Scientist: The target is the bacterial nitrous oxide reductase accessory protein NosL: MRIFLLLAIGLYLSSSTPALAVPPTDITQAPVCRHCGMDRGKFSHSRMRIEYEDGSTVATCSLHCTTVELANTIDKLPAGLSVADYDTKKLIDAETAAWVIGGSKKGVMTGRAKWAFASRGAAEQFIKTNGGQMISFDDAIKAAYDDMYQDTKMIREFRKMKHPKHKEGMPSQ

The starting minibinder is: MNEEEQFAFFLWLSITAMSEAGNEDGIEALKRWEKAVKAGDDKEVERLQKKYAKPVAKFLAQQ

This is the structural model for those sequences.
């Protein structure tokens, strides 16, 4: 006498949808730097955003291009300056951020890196691992202008080396 | 400038500073980098980036 027990196993389908990765709104609205065209998603750790009192905005890859923008647009008043927190890549207030100059991480558009952190503790931890010095935002701006001559000279020399067959005259800077 | 150009540019700035400071890794890297760029040898530039990444990071951390 053979007894066959058929066990009906109910298959419960758990609906788990993967979370869609959404880029930060400032990257979606402005995917490239206004001044150098670098990808702000790939350089999200250094990116900045300027809002002027007239409601216009400018997005950049770094403090280097932000200082270019501010010097070029002296007739407008900034209403807000935002920078990515180096660690989280979330935009924070640039003027109250803890800034670090130098250290071993690759600078963006500059030989001397300048990074922003949401807290002094995060900046101190970065310095412990990578070197550099804590500075104010005002001193970070001054340092970006101090570096501008060498950075732009070296950018142009780099471009010349990549195109050695071109003899097109360039304006003296 | 694209991401690869930015990395090649940063490498050049770093090894130039190292060479000016008399760092032997910087002196050697700079000679190879200039030769590679003049020849349009992008694979060699990428190789130099990897080879000198640690010496560059060490030098920059001491600045």
């Amino acid at each position: 006498m053979r007894i066959f027990l058929l066990l009906a196993i109910g298959l419960y389908l758990s609906s788990s949808t993967p979370a869609l990765a959404v880029p930060p709104t400032d990257i979606t609205q402005a995917p490239v730097c206004r001044h150098c065209g670098m990808d702000r998603g790939k350089f999200s750790h250094s990116r900045m955003r300027i809002e002027y009192e007239d409601g216009s905005t400018v997005a950049t890859c770094s403090l280097h291009c932000t200082t270019v923008e501010l010097a070029n647009t002296i007739d407008k008043l900034p209403a807000g300056l935002s920078v990515a927190d180096y660690d989280t890549k979330k935009l924070i207030d640039a003027e109250t951020a803890a800034w670090v100059i130098g250290g071993s991480k690759k600078g963006v558009m500059t030989g001397r890196a300048k990074w922003a952190f949401a807290s002094r503790g995060a900046a101190e931890q970065f310095i412990k691992t990578n070197g550099g010095q804590m500075i104010s935002f005002d001193d970070a701006i001054k340092a970006a202008y101090d570096d501008m001559y060498q950075d732009t000279k070296m950018i142009r020399e780099f471009r010349k080396m990549k195109h050695p067959k071109h003899k097109e005259g360039m304006p003296s800077q | 400038m694209n991401e690869e150009e930015q990395f090649a540019f940063f490498l050049w700035l770093s090894i130039t500073a190292m060479s000016e400071a008399g760092n032997e890794d910087g002196i050697e890297a700079l000679k190879r980098w200039e030769k590679a760029v003049k020849a349009g040898d992008d694979k060699e530039v990428e190789r130099l980036q990897k080879k000198y990444a640690k010496p560059v990071a060490k030098f920059l951390a001491q600045q």

Colleague: All structures and binding outcomes here are computed predictions, not laboratory measurements.

Scientist: In the binder's first helix, Phe7 rests against target Lys106. What does Phe7→Glu do?

Colleague: It is predicted to be neutral, so the parent sequence stays. Glu7 adds a salt bridge to Lys106, perhaps offset by lost packing on target Val108 and Gly111.

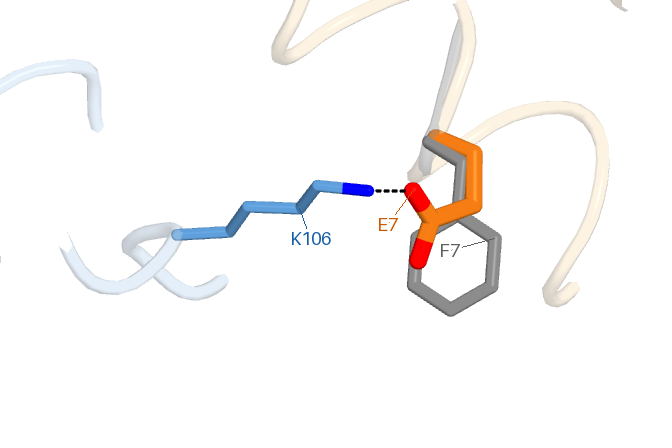
Phe7→Glu beside target Lys106, with the old side chain gray, the new orange and target residues blue. Here and below, any dashes link polar atoms that lie close in one sampled model; only those that persist from model to model count as bonds in the text.

Scientist: What about Ala8→Lys with Leu13→Lys? Ala8 touches target Phe158, and Leu13 touches Gly111 and Met154.

Colleague: That design ranks lower and cannot be placed reliably on NosL. Charges probably suit this largely nonpolar surface poorly, though either lysine could be responsible.

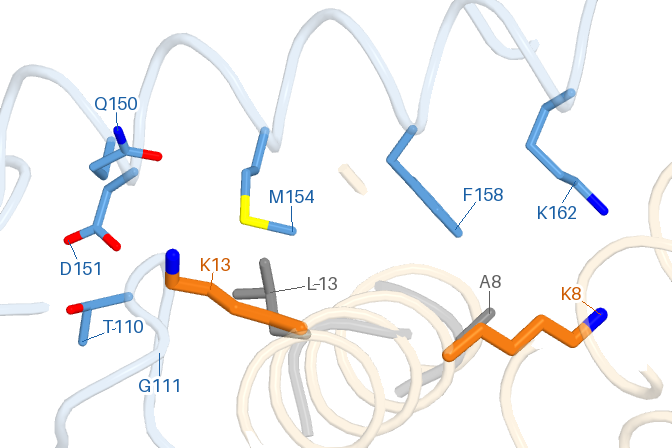
Ala8→Lys and Leu13→Lys near target Gly111, Met154 and Phe158.

Scientist: Phe10 covers target Lys106, Gly107 and Gly111, while Leu11 has no consistent partner. How do Phe10→Ser and Leu11→Phe fare?

Colleague: The design ranks higher and becomes the parent sequence. Ser10 keeps the Lys106 contact and hydrogen-bonds to Gly107's backbone, while Phe11 grazes Lys106. A small polar residue may suit this loop, but the two effects cannot be separated.

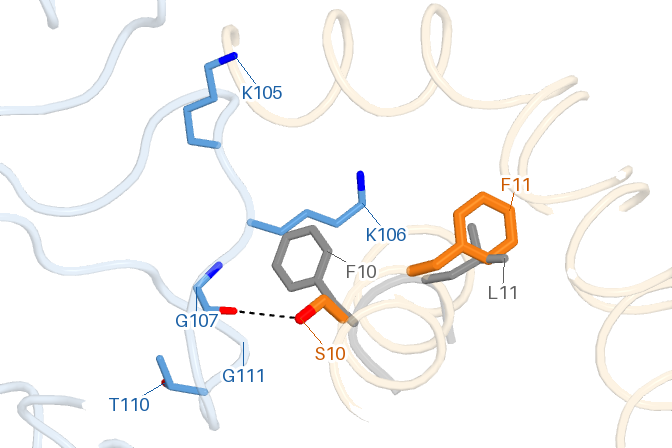
Phe10→Ser and Leu11→Phe beside target Lys106, Gly107 and Gly111.

Scientist: In the binder's third helix, Asp42 makes no lasting target contact and Ala57 brushes target Ser104. And Asp42→Leu with Ala57→Ser?

Colleague: The pair is predicted to be deleterious. The contacts are unchanged and do not explain why.

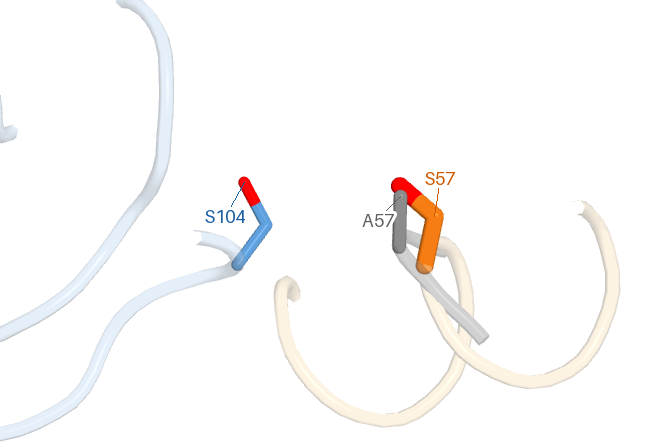
Ala57→Ser next to target Ser104.

Scientist: Take Glu3→Tyr with Phe9→Arg. Glu3 touches target Phe43 and forms a salt bridge with Lys42; Phe9 sits among target Met109, Met154, Ile155 and Phe158.

Colleague: This ranks far lower, with no dependable binding arrangement. Burying arginine among hydrophobic residues is a plausible cause, and removing the salt bridge may contribute.

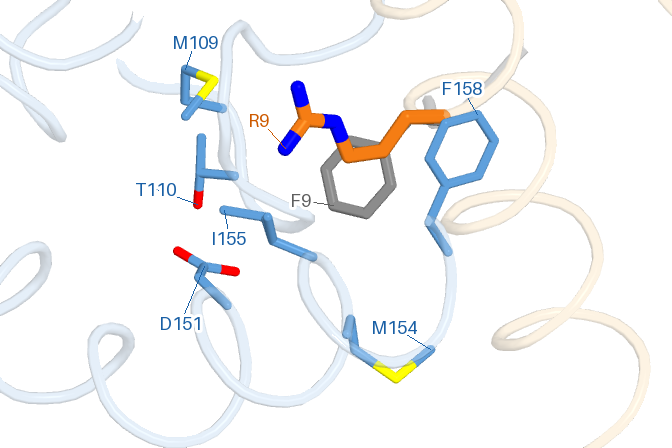
Phe9→Arg among target Met109, Met154, Ile155 and Phe158.

Scientist: Suppose Phe7→Glu returns with Leu13→Val. Phe7 now lacks a stable contact, and Leu13 meets target Thr110, Gly111 and Met154.

Colleague: The design ranks far higher and is the new parent sequence. Glu7 forms a salt bridge with target Lys106, Val13 retains Gly111 and Met154, and binder Met1 gains target Met109. The shorter valine may fit more comfortably. Glu7's earlier neutral result points toward Val13, but comes from a different background.

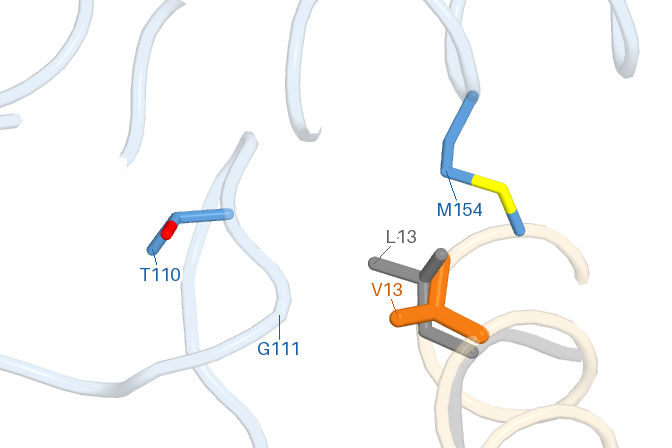
Leu13→Val against target Thr110, Gly111 and Met154.

Scientist: Trp33, in the binder's second helix, leans on target Phe158 and Met161. What follows from Trp33→Phe?

Colleague: It is predicted to be beneficial and is carried forward. Phe33 only skims Phe158, but binder Val37 now reaches that ring, Glu34 meets Met161, and Glu5 pairs with target Lys162, although Glu7 loses its salt bridge. Less bulk may let neighboring residues settle against the target helix.

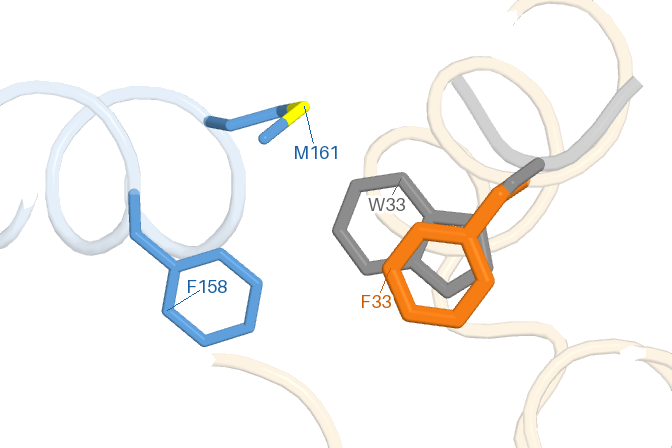
Trp33→Phe beside target Phe158 and Met161.

Scientist: Gln6 contacts target Met38, Phe43 and Val108, and hydrogen-bonds to the backbone of Gly107 and Met109. Binder Leu60 touches target Ser104 and Lys106. How about Gln6→Met with Leu60→Ala?

Colleague: Together they rank lower. Met6 preserves the packing but cannot make those hydrogen bonds, and Ala60 falls short of Lys106. Either loss could matter.

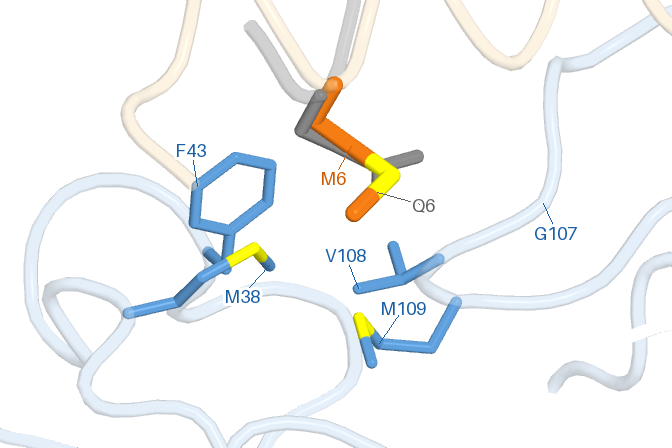
Gln6→Met among target Met38, Phe43, Gly107, Val108 and Met109.

Scientist: And Phe9→Met alone, where the ring meets target Met109, Met154, Ile155 and Phe158?

Colleague: The substitution is predicted to be deleterious. Met9 holds only Ile155 and Phe158. Hydrophobicity alone seems insufficient; the broad ring probably spans this patch better.

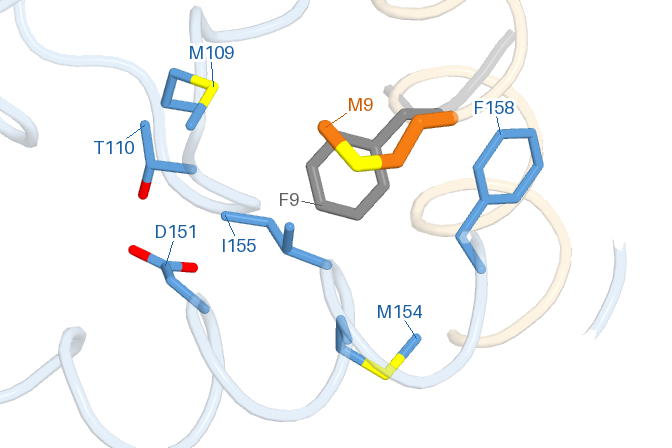
Phe9→Met facing target Met109, Met154, Ile155 and Phe158.

Scientist: Phe33 lightly touches target Phe158. What does Phe33→Ile change?

Colleague: It ranks about level, and the parent sequence keeps Phe33. Ile33 has no persistent target contact, and binder Glu5 loses its bridge to target Lys162, suggesting neither interaction is essential.

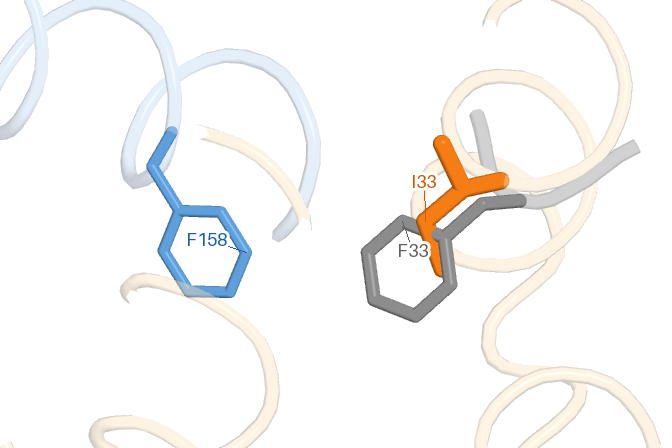
Phe33→Ile near target Phe158.

Scientist: What of Leu60→Tyr, where leucine lies against target Ser104 and Lys106?

Colleague: That ranks far lower. Tyr60 keeps only Ser104, and binder Phe9 loses target Met109. The larger, stiffer side chain may fit this loop poorly and shift the binder.

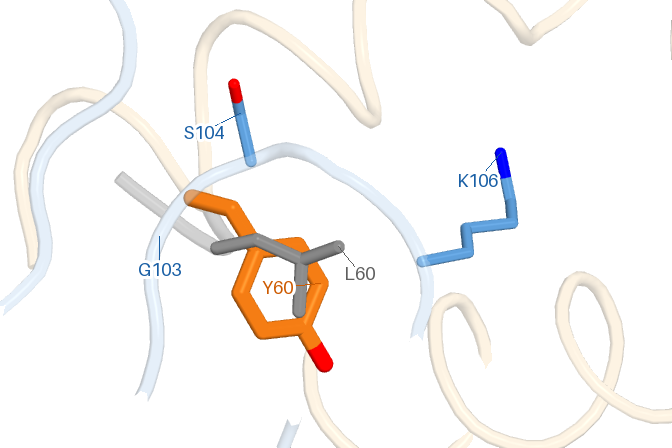
Leu60→Tyr beside target Gly103, Ser104 and Lys106.

Scientist: Consider Phe33→Gly with Val37→Ala. Phe33 grazes target Phe158, while Val37 contacts Phe158, Met161 and Lys162.

Colleague: They are predicted to be strongly deleterious, and the binder's placement becomes uncertain. Trimming both probably removes hydrophobic support, and glycine may loosen the second helix.

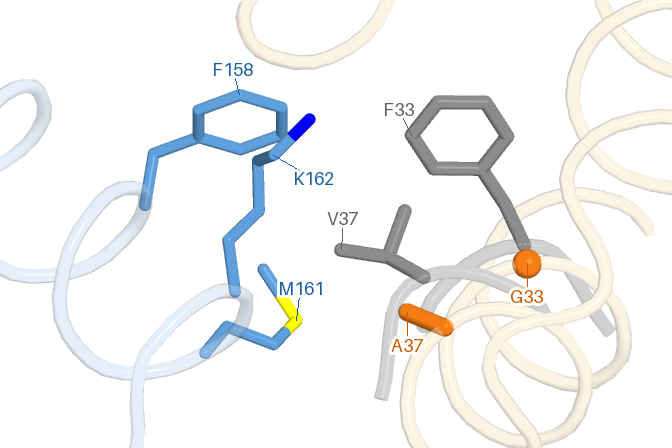
Phe33→Gly and Val37→Ala overlaid on the parent's pose, with target Phe158, Met161 and Lys162.

Scientist: How do Gln6→Ser and Phe9→Gly compare? Gln6 bonds to target Gly107 and Met109, and Phe9 spans the hydrophobic patch.

Colleague: The design ranks far lower. Ser6 retains just target Met38 and the Met109 backbone bond, while Gly9 scarcely reaches Met154 and Ile155. Both sites are probably underfilled.

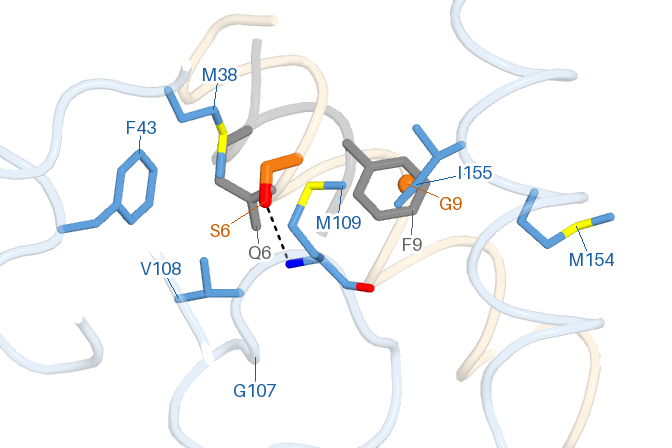
Gln6→Ser and Phe9→Gly with target Met38, Gly107, Met109, Met154 and Ile155.

Scientist: Ala8 brushes target Phe158, and Trp12 lies across Met154, Glu157, Phe158 and Met161. What happens with Ala8→Tyr and Trp12→Met?

Colleague: A strongly deleterious effect is predicted. Tyr8 presses against Phe158, but Met12 gives up Glu157 and Met161. Tryptophan's wide face may be hard to replace, or tyrosine may crowd its neighbors.

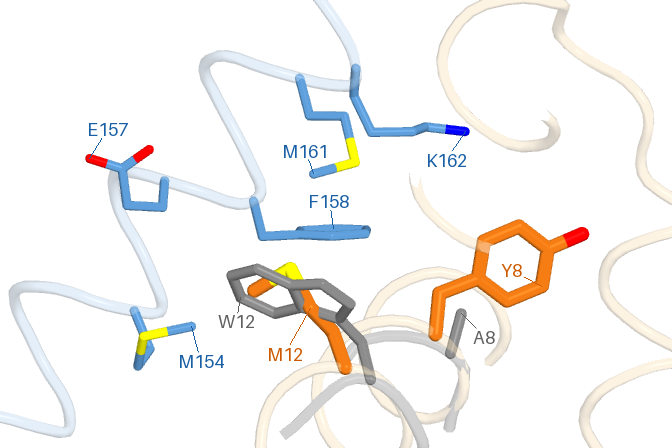
Ala8→Tyr and Trp12→Met along target Met154, Glu157, Phe158 and Met161.

Scientist: And Val37→Met with Leu60→Lys? Val37 meets target Phe158, Met161 and Lys162; Leu60 meets Ser104 and Lys106.

Colleague: This pair ranks far below the parent sequence. Met37 keeps valine's partners, but Lys60 loses Lys106, and binder Phe9 again loses target Met109. Repulsion between the lysines is plausible, though methionine's extra length could also hurt.

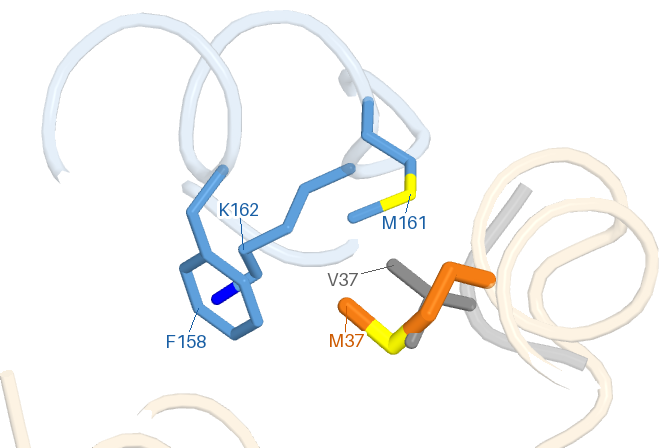
Val37→Met against target Phe158, Met161 and Lys162.

Scientist: What about Phe9→Gln at the hydrophobic patch, with Leu60→Gly beside target Ser104 and Lys106?

Colleague: The combination ranks lower. Gln9 hydrogen-bonds to target Arg159 but loses Met109 and Met154. Gly60 trades its packing for a backbone hydrogen bond with target Gly103. The new polar contacts apparently do not repay the lost packing.

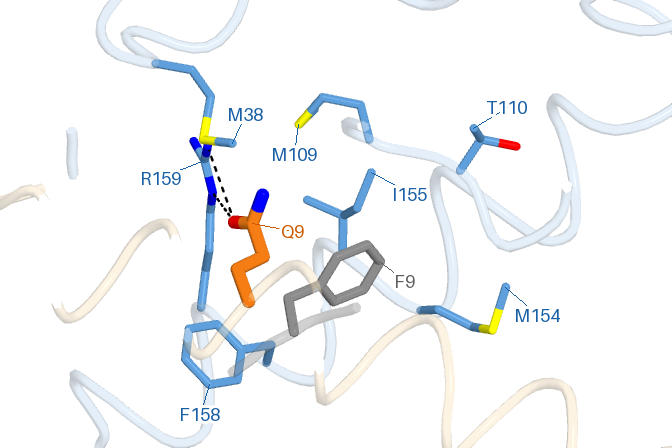
Phe9→Gln near target Met109, Met154, Ile155, Phe158 and Arg159.

Scientist: Glu3 rests on target Lys42 and Phe43, and Phe9 occupies its usual patch. How do Glu3→Asp and Phe9→Val fare?

Colleague: They are predicted to be deleterious. Asp3 gains a salt bridge to Lys42, but Val9 misses target Met109 and Met154. Methionine and glutamine lose the same partners, so incomplete coverage is the likely reason.

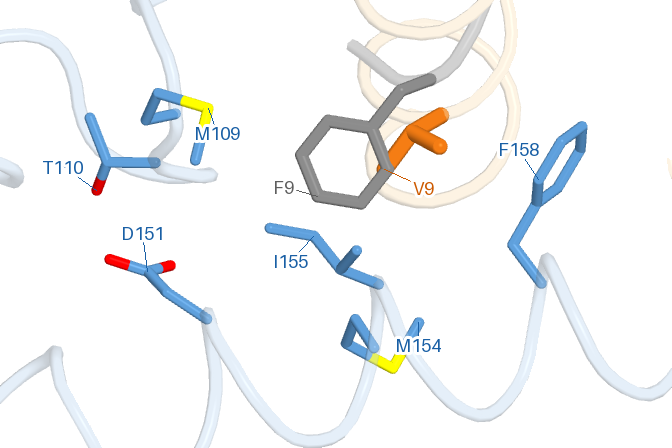
Phe9→Val facing target Met109, Met154, Ile155 and Phe158.

Scientist: Which design is best overall?

Colleague: The one carrying Phe7→Glu, Phe10→Ser, Leu11→Phe, Leu13→Val and Trp33→Phe. It ranks far higher than the start, with a confidently predicted interface: MNEEEQEAFSFWVSITAMSEAGNEDGIEALKRFEKAVKAGDDKEVERLQKKYAKPVAKFLAQQ

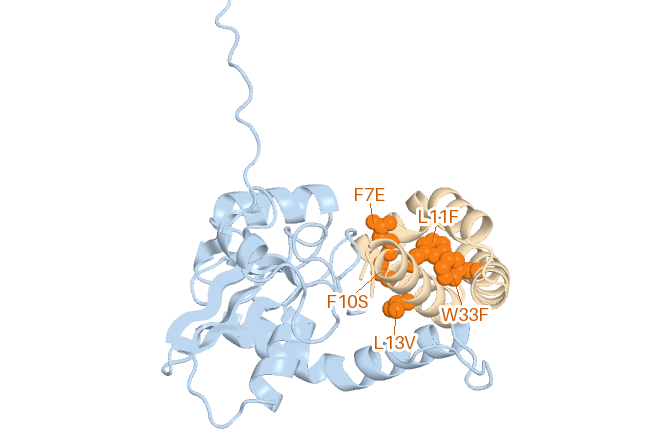
The final complex, with NosL pale blue, the binder pale orange and side chains that differ from the start as orange spheres.

Scientist: So what does NosL want from a binder?

Colleague: The predictions favor a first helix with broad aromatics: Phe9 spanning target Met109, Met154, Ile155 and Phe158, and probably Trp12 along the target helix. They also favor Gln6 hydrogen-bonding to the target's loop backbone, and moderate aliphatic side chains at binder Val37, against target Phe158 and Met161, and Leu60, against target Ser104 and Lys106. Evidence for positions 6, 12 and 37 comes only from paired substitutions.

Around these anchors, less bulk appears preferable: serine at binder position 10 and valine at 13, each also judged within a pair, and phenylalanine or isoleucine at 33. The predictions disfavor positive charges facing the hydrophobic patch, shrinking Phe9, tyrosine at 60, and stripping positions 33 and 37 together. An added salt bridge or hydrogen bond is not expected to make up for lost hydrophobic packing.